A phenylalanine on a short helix, flanked by other hydrophobic side chains and ringed by charged ones, marked the binding site on the target, a bacterial protein annotated as DNA polymerase subunit beta. All structures and binding outcomes were computed, and none was tested by experiment.

Target sequence: MDKKIADREEIRRNIQNIQAKLRLLGVKSLALFGSASRNEAVSGSDIDFLVDFERPYTFDRYMDVKLLLEDLLLCDVDLVTPDAVRPELKDNVNKDLYRVA

Starting binder, a 64-residue minibinder: MKLEEFLKKNGFKDENTQKFIEAIVSGKELIFEYFKLVKDKKIQRKIYRFLQKNRDKILKLLKQ

Backbone model:
């Protein structure tokens, strides 16, 4: 069966199934933003997440979560931490947030 | 052998990539400036797998 573009509620339900794994990897919060959060994602596009980790943020945790989400959702995932959001884009990101963990 | 030479032998010749690896191994937090150094997802995956295999050797080379 070909990959389908899931709506944001379906994404949230799938992520809830791995919530314990996300906590073990140090995830404090995870939210969709961008086209997926508006239910506008098209086939082949990346799914954007804003992630906040327990300190310290490590490359291992970042990659572990990224790959876990890509395996779960069968598509590319962009993880963004709050400090990586440029100040001029903060309002656009914040208005689109749809919390999933 | 110097760390730079070890990284080159393992396919990491770019200076920004080497700075990224050194920062990760030195325990620095992952911040926006490090994302600027290596944005290519395929290279990030190579680094991830390389570090899983070689972290102890990289630390030894960093300390000499």
């Amino acid at each position: 069966m070909d990959k389908k573009i899931a709506d944001r509620e379906e994404i949230r339900r799938n992520i809830q199934n791995i919530q314990a794994k996300l906590r073990l990897l140090g995830v404090k919060s995870l939210a969709l933003f961008g086209s997926a959060s508006r239910n506008e994602a098209v086939s082949g596009s990346d799914i954007d997440f804003l992630v906040d980790f327990e300190r310290p943020y490590t490359f291992d945790r970042y990659m572990d979560v990224k790959l876990l989400l890509e395996d779960l959702l069968l598509c590319d995932v962009d993880l963004v931490t709050p400090d990586a959001v440029r100040p001029e884009l903060k309002d656009n990101v914040n208005k689109d947030l749809y919390r999933v963990a | 052998m110097k760390l730079e030479e070890f990284l080159k032998k393992n396919g990491f010749k770019d200076e920004n990539t080497q700075k990224f690896i050194e920062a990760i191994v030195s325990g620095k937090e992952l911040i926006f400036e490090y994302f600027k150094l290596v944005k290519d997802k395929k290279i990030q995956r190579k680094i991830y797998r390389f570090l899983q295999k070689n972290r102890d050797k990289i630390l030894k080379l960093l300390k000499q």

In the starting model, binder residues Phe20, Ile24, Ile47, Tyr48 and Leu51 surrounded the target's Phe59. The binder loop bearing Glu29 and Leu30 ran along the target loop from Arg55 to Tyr57. Below, replaced residues always belong to the binder, and the partners they touch belong to the target. Each mutant was made from the best design so far and compared with it.

K41H+R45W replaced two basic residues of binder helix 4. Lys41 had formed salt bridges with Asp46 and Asp78 while lying near the like-charged Lys66, and Arg45 had paired with Glu70. Predicted affinity was lowered. The mutant could not be placed reliably on the target. Lost charge pairing or the bulk of tryptophan may have been responsible.

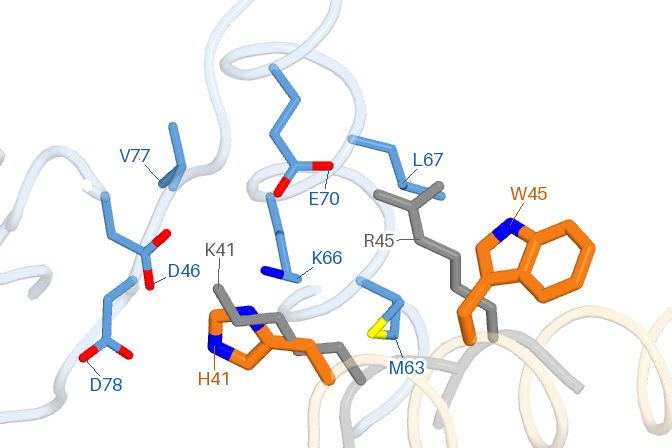
K41H+R45W near the target's Asp46, Glu70 and Asp78, with old side chains in gray, new ones in orange and target residues in blue. Here and below, any dashes link polar atoms that lie close in one sampled model; the discussion ignores those that don't recur across predictions.

I24M+E29F changed Ile24, which lay against Phe59 from helix 2, and Glu29, which packed against the target's Arg55 and Pro56 and formed a salt bridge with that arginine. The modelled complex was greatly destabilized. No trustworthy binding mode emerged. Phenylalanine cannot supply the charge that complemented the arginine, although the methionine may also have contributed.

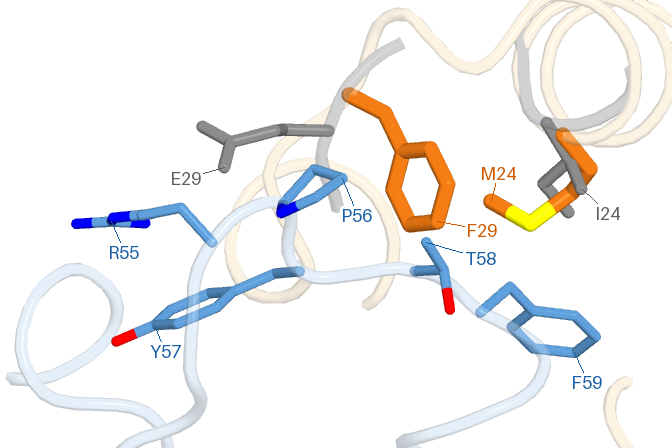
I24M+E29F, overlaid on the earlier pose, beside the target's Arg55, Pro56 and Phe59.

E29F+Y48R combined the same loop replacement with one at Tyr48, whose ring lay across Phe59, Met63 and Leu67 and which hydrogen-bonded to Asp64. The pair was predicted to be strongly affinity-reducing. Placement was again uncertain. Besides removing the loop's salt bridge, it put a charge where a ring had covered hydrophobic surface, and either could have been costly.

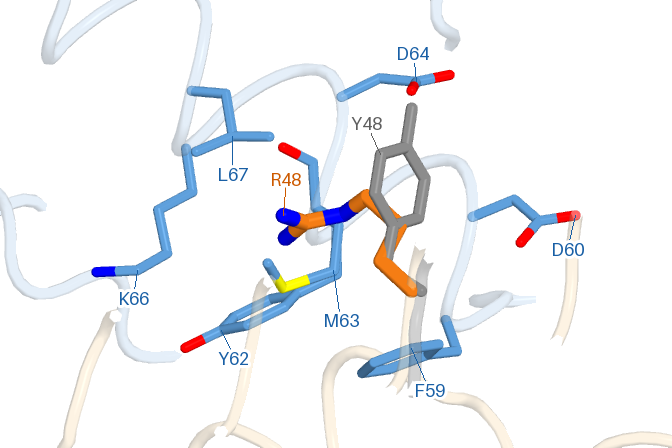
Y48R, overlaid on the earlier pose, with the target's Phe59, Met63, Asp64 and Leu67.

F32R+R45S altered Phe32, which rested on Asp83 and Ala84 from the start of helix 3, and Arg45, the partner of Glu70. The binder's predicted grip stayed about as it was. Arg32 kept the Ala84 contact but approached the like-charged Arg86, Ser45 only grazed Met63, and the binder's Phe35 reached Ala84. Neither the ring at position 32 nor the Glu70 salt bridge appeared essential.

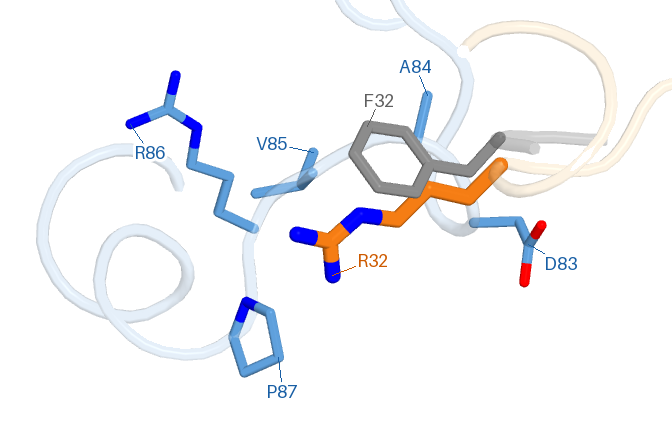
F32R beside the target's Asp83, Ala84 and Arg86.

E29N+R55K changed Glu29, paired with the target's Arg55, and the binder's own Arg55, paired with Asp60. Computed affinity fell. Lys55 preserved the Asp60 salt bridge, and the binder's Arg45 gained one with Asp76, but Asn29 merely brushed Tyr57. The loss of charge pairing and packing at position 29 was the likelier cause.

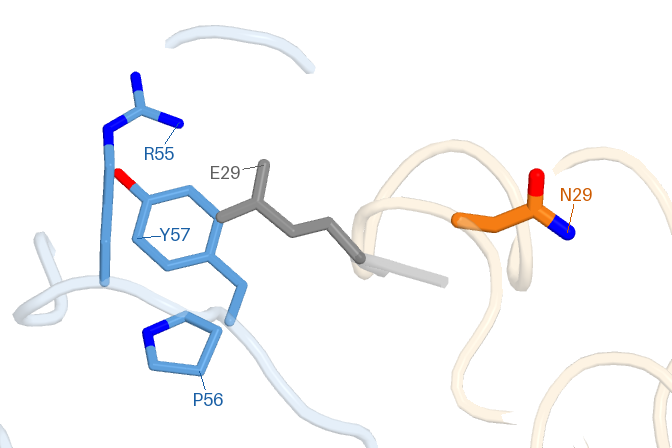
E29N near the target's Arg55, Pro56 and Tyr57.

F35L+Q44L replaced Phe35, which packed against Tyr62 from helix 3, and Gln44, which lightly touched Phe59, Tyr62 and Met63 from helix 4. The modelled complex was stabilized, and this mutant became the best design so far. Leu35 retained the Tyr62 contact, while Leu44 packed against Phe59 and Met63. The binder's Phe32 also gained a backbone hydrogen bond to Asp83, and its Lys41 no longer sat near Lys66. Exchanging a polar amide for leucine over hydrophobic surface plausibly helped, though the replacements were not tested separately.

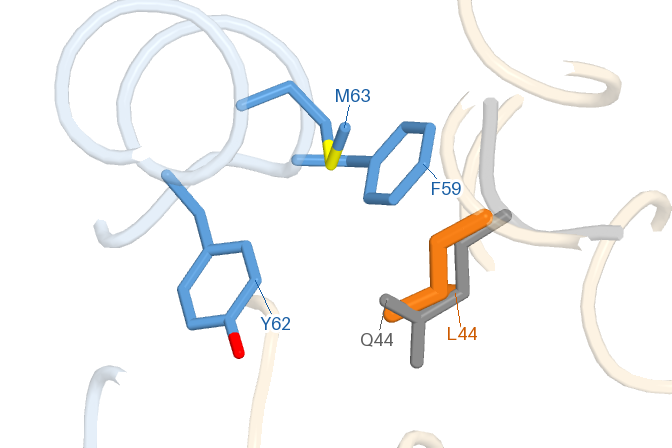
Q44L with the target's Phe59, Tyr62 and Met63.

L30V+F32I, made on this new background, changed Leu30, which shared a backbone hydrogen bond with Tyr57 and packed against Tyr57, Thr58, Phe59 and Tyr62. It also changed Phe32, the contact for Asp83 and Ala84. The pair was affinity-reducing in the prediction. Val30 made no lasting contact, and Ile32 touched Tyr57 and Asp83 without the hydrogen bond. Valine may have been too short to anchor the loop.

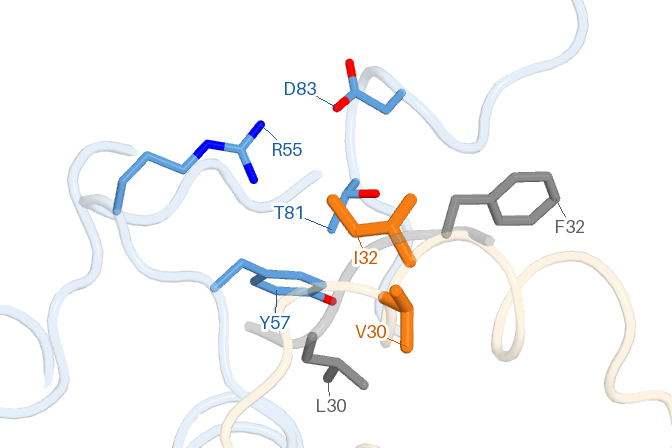
L30V+F32I near the target's Tyr57 and Asp83, with the earlier binder overlaid on the new pose.

L30P+Y48F altered the same loop leucine together with Tyr48, which now touched Asp60 as well as Phe59, Met63, Asp64 and Leu67. The predicted grip was greatly loosened. The binder shifted, Pro30 lost steady contact, and the salt bridge from Glu29 disappeared. Phe48 still covered the hydrophobic patch but made no hydrogen bond to Asp64. Proline lacks a backbone NH and phenylalanine a hydroxyl, so both replacements probably removed interactions that set the binder's position.

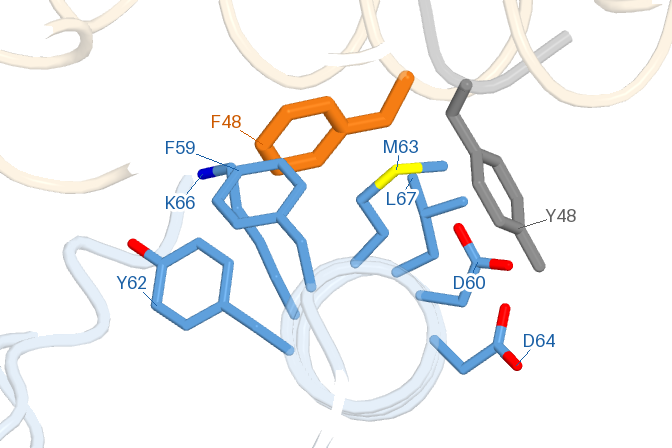
Y48F with the target's Phe59, Tyr62, Met63, Asp64 and Leu67.

F20L+R45M replaced Phe20, which met Phe59 from helix 2, and Arg45, which in this background only skimmed Met63 and Leu67. Predicted affinity was lowered. Met45 packed against Leu67, but Leu20 no longer held contact with the target, and the binder's Phe32 lost Asp83. The smaller leucine probably left a gap beside Phe59.

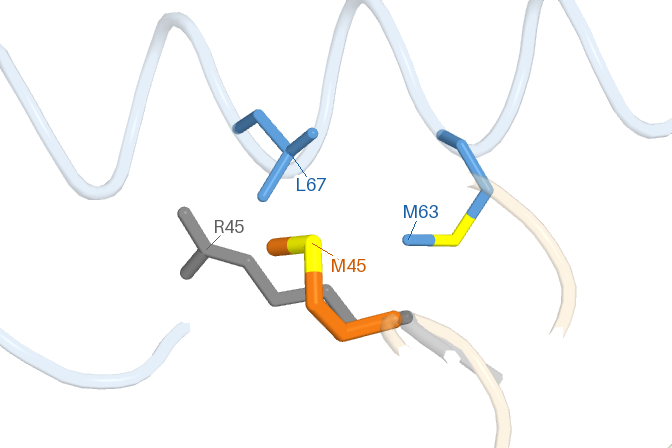
R45M beside the target's Met63 and Leu67.

Y48I+R55H changed the tyrosine spanning Phe59 to Leu67 and the binder arginine paired with Asp60. The computed complex was severely destabilized. No dependable pose was found. Isoleucine lacks the reach and hydroxyl of tyrosine, and histidine is short and mostly uncharged, so the holds on Asp64 and Asp60 may both have been lost.

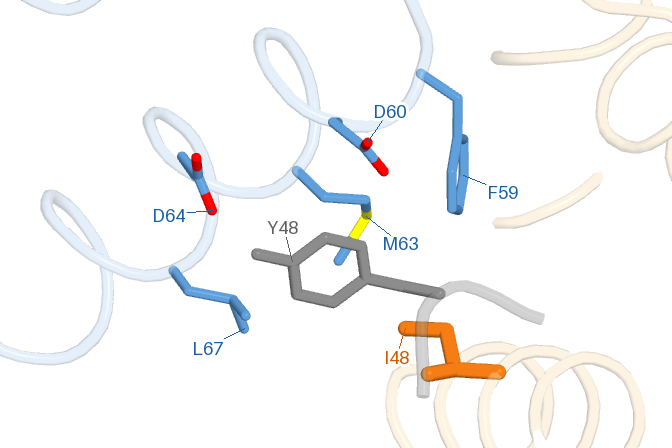
Y48I with the target's Phe59, Asp60, Met63, Asp64 and Leu67.

I31Y+I47W altered Ile31, a loop residue in marginal contact with Asp83, and Ile47, which packed against Phe59 from helix 4. The pair was predicted to be strongly affinity-reducing. Neither new ring engaged the target steadily, and the binder's Phe32 lost its Asp83 hydrogen bond and Ala84 contact. Tryptophan was probably too large for the space around Phe59.

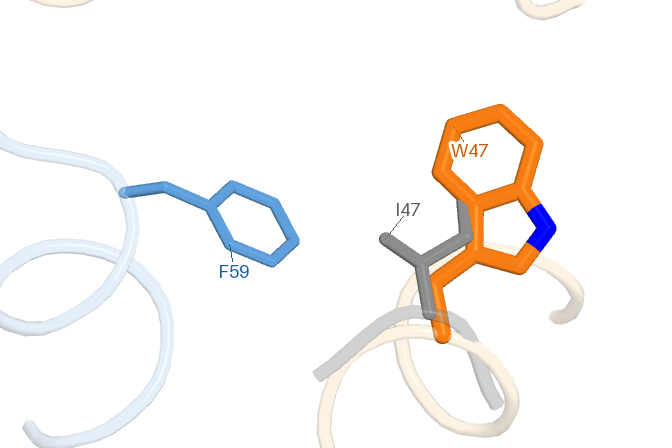
I47W near the target's Phe59.

L30I+R45H changed Leu30, the loop's contact with Tyr57, Thr58, Phe59 and Tyr62, and Arg45, at the edge of Met63 and Leu67. The modelled grip was loosened. Ile30 nevertheless kept the leucine's partners and backbone hydrogen bond, and His45 packed against Leu67. The binder's Phe32 lost its hydrogen bond to Asp83, but the contacts offered no clear explanation.

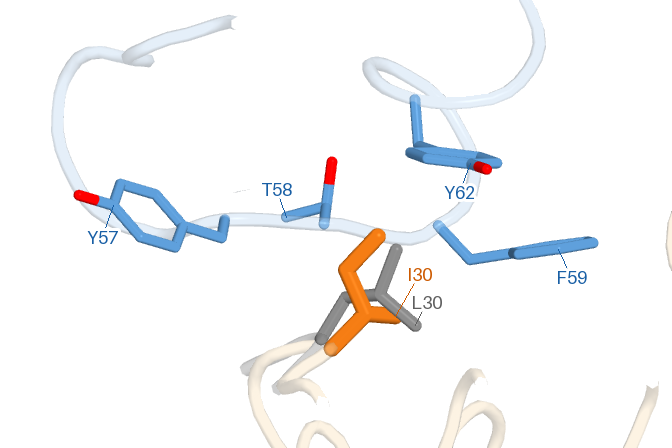
L30I with the target's Tyr57, Thr58, Phe59 and Tyr62.

I31K+F32P replaced Ile31, which grazed Asp83, and Phe32, which packed against Asp83 and Ala84 and bonded to the former through its backbone. Predicted affinity was raised, and this mutant became the best design so far. Lys31 had no stable partner, and Pro32 kept only the packing against Asp83, so the contacts did not account for the gain. Proline often suits the start of a helix, and lysine suits an exposed loop, so either may have steadied the binder itself.

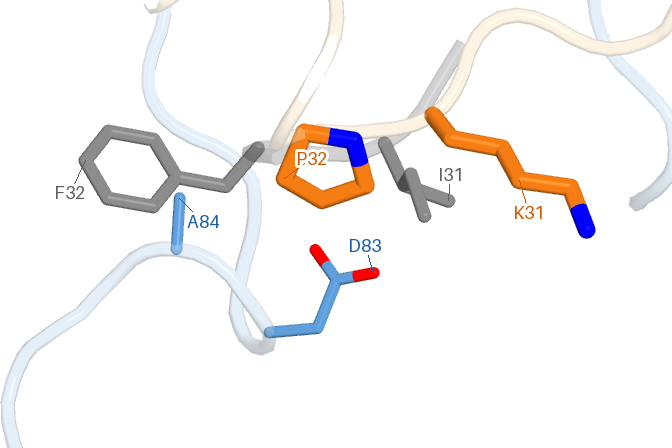
I31K+F32P beside the target's Asp83 and Ala84.

E29F+L30M, built on that design, changed Glu29, which engaged the target's Arg55 and Pro56, and Leu30, which lay along Tyr57 to Phe59 and Tyr62. The predicted complex was greatly destabilized. Met30 preserved the backbone hydrogen bond and most packing but lost Thr58, while Phe29 touched only Pro56. The missing salt bridge was a likely cause, in keeping with the earlier replacements of Glu29.

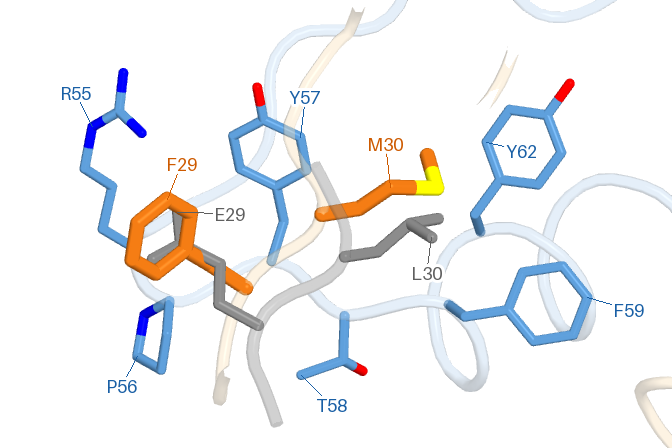
E29F+L30M with the target's Arg55, Pro56, Tyr57, Phe59 and Tyr62.

I24V+E29W shortened Ile24, which bordered Phe59, and replaced the glutamate paired with the target's Arg55. The change was computed to be strongly affinity-reducing. Val24 still touched Phe59. Trp29 settled against Thr58, Phe59 and Tyr62, while the binder's Leu30 lost Thr58, Phe59 and its backbone pairing with Tyr57. The large ring appeared to displace the leucine as well as forfeit the salt bridge.

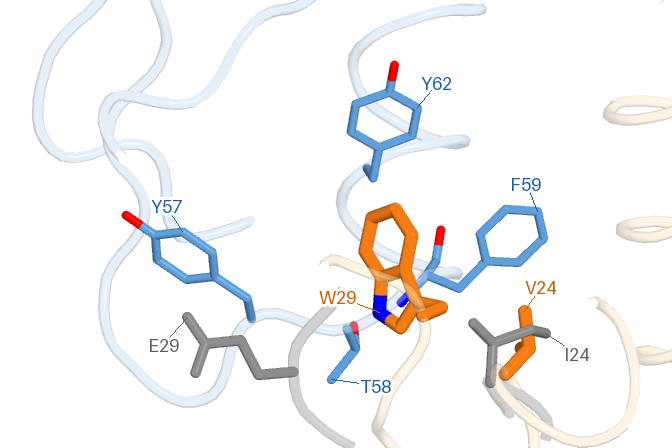
I24V+E29W near the target's Tyr57, Thr58, Phe59 and Tyr62, with the earlier binder overlaid on the new pose.

I47V+Y48K altered Ile47, packed against Phe59, and Tyr48, which covered the hydrophobic patch and bonded to Asp64. The predicted grip was loosened. Val47 kept its contact, and Lys48 lay along Phe59, Met63 and Leu67 while forming a salt bridge with Asp64. However, the binder's Leu30 lost Phe59, and its Lys41 lost Asp78. The new charge pair apparently did not compensate for slimmer side chains around Phe59.

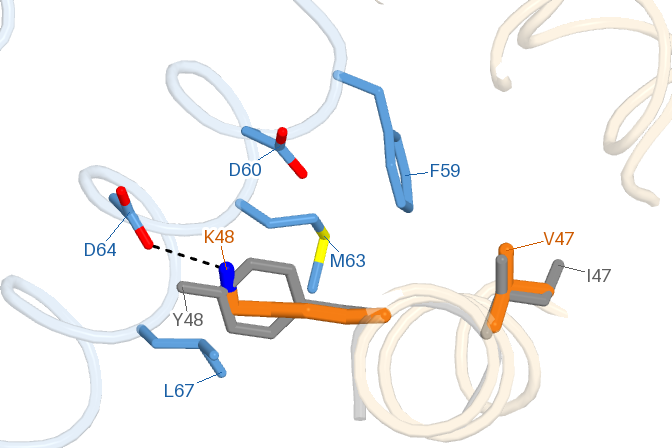
I47V+Y48K with the target's Phe59, Met63, Asp64 and Leu67.

The best design overall carried I31K+F32P+F35L+Q44L. Its interface was modelled with confidence, and its predicted binding was far better than that of the starting binder.

Final sequence: MKLEEFLKKNGFKDENTQKFIEAIVSGKELKPEYLKLVKDKKILRKIYRFLQKNRDKILKLLKQ

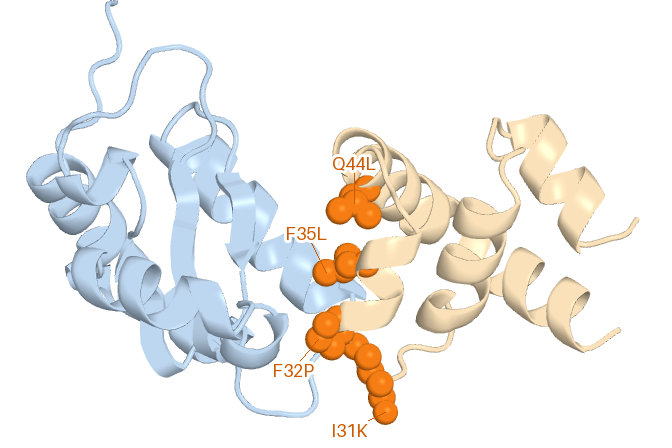
The final complex, with the target in pale blue, the binder in pale orange and side chains that differ from the start as orange spheres.

The predictions favored a close-fitting hydrophobic enclosure for the target's Phe59, formed by binder residues Phe20, Ile24, Leu30, Leu44, Ile47, Tyr48 and Leu51, with Leu35 against the target's Tyr62. Tyrosine suited position 48, apparently by combining a ring for Met63 and Leu67 with a hydroxyl for Asp64. The binder loop did best with leucine at 30, paired through its backbone with Tyr57, and glutamate at 29 facing the target's Arg55. Basic residues at binder positions 41 and 55 complemented Asp78 and Asp60. Arg45 paired with Glu70 in the final model but seemed less critical, and positions 31 and 32 accepted lysine and proline with little target contact.

Because replacements came in pairs, these single-position preferences remained inferences. The predictions disfavored mutants that removed the acid at 29, replaced Leu30 or Tyr48, shrank Phe20, or put a bulky ring at 47 beside the target's Phe59.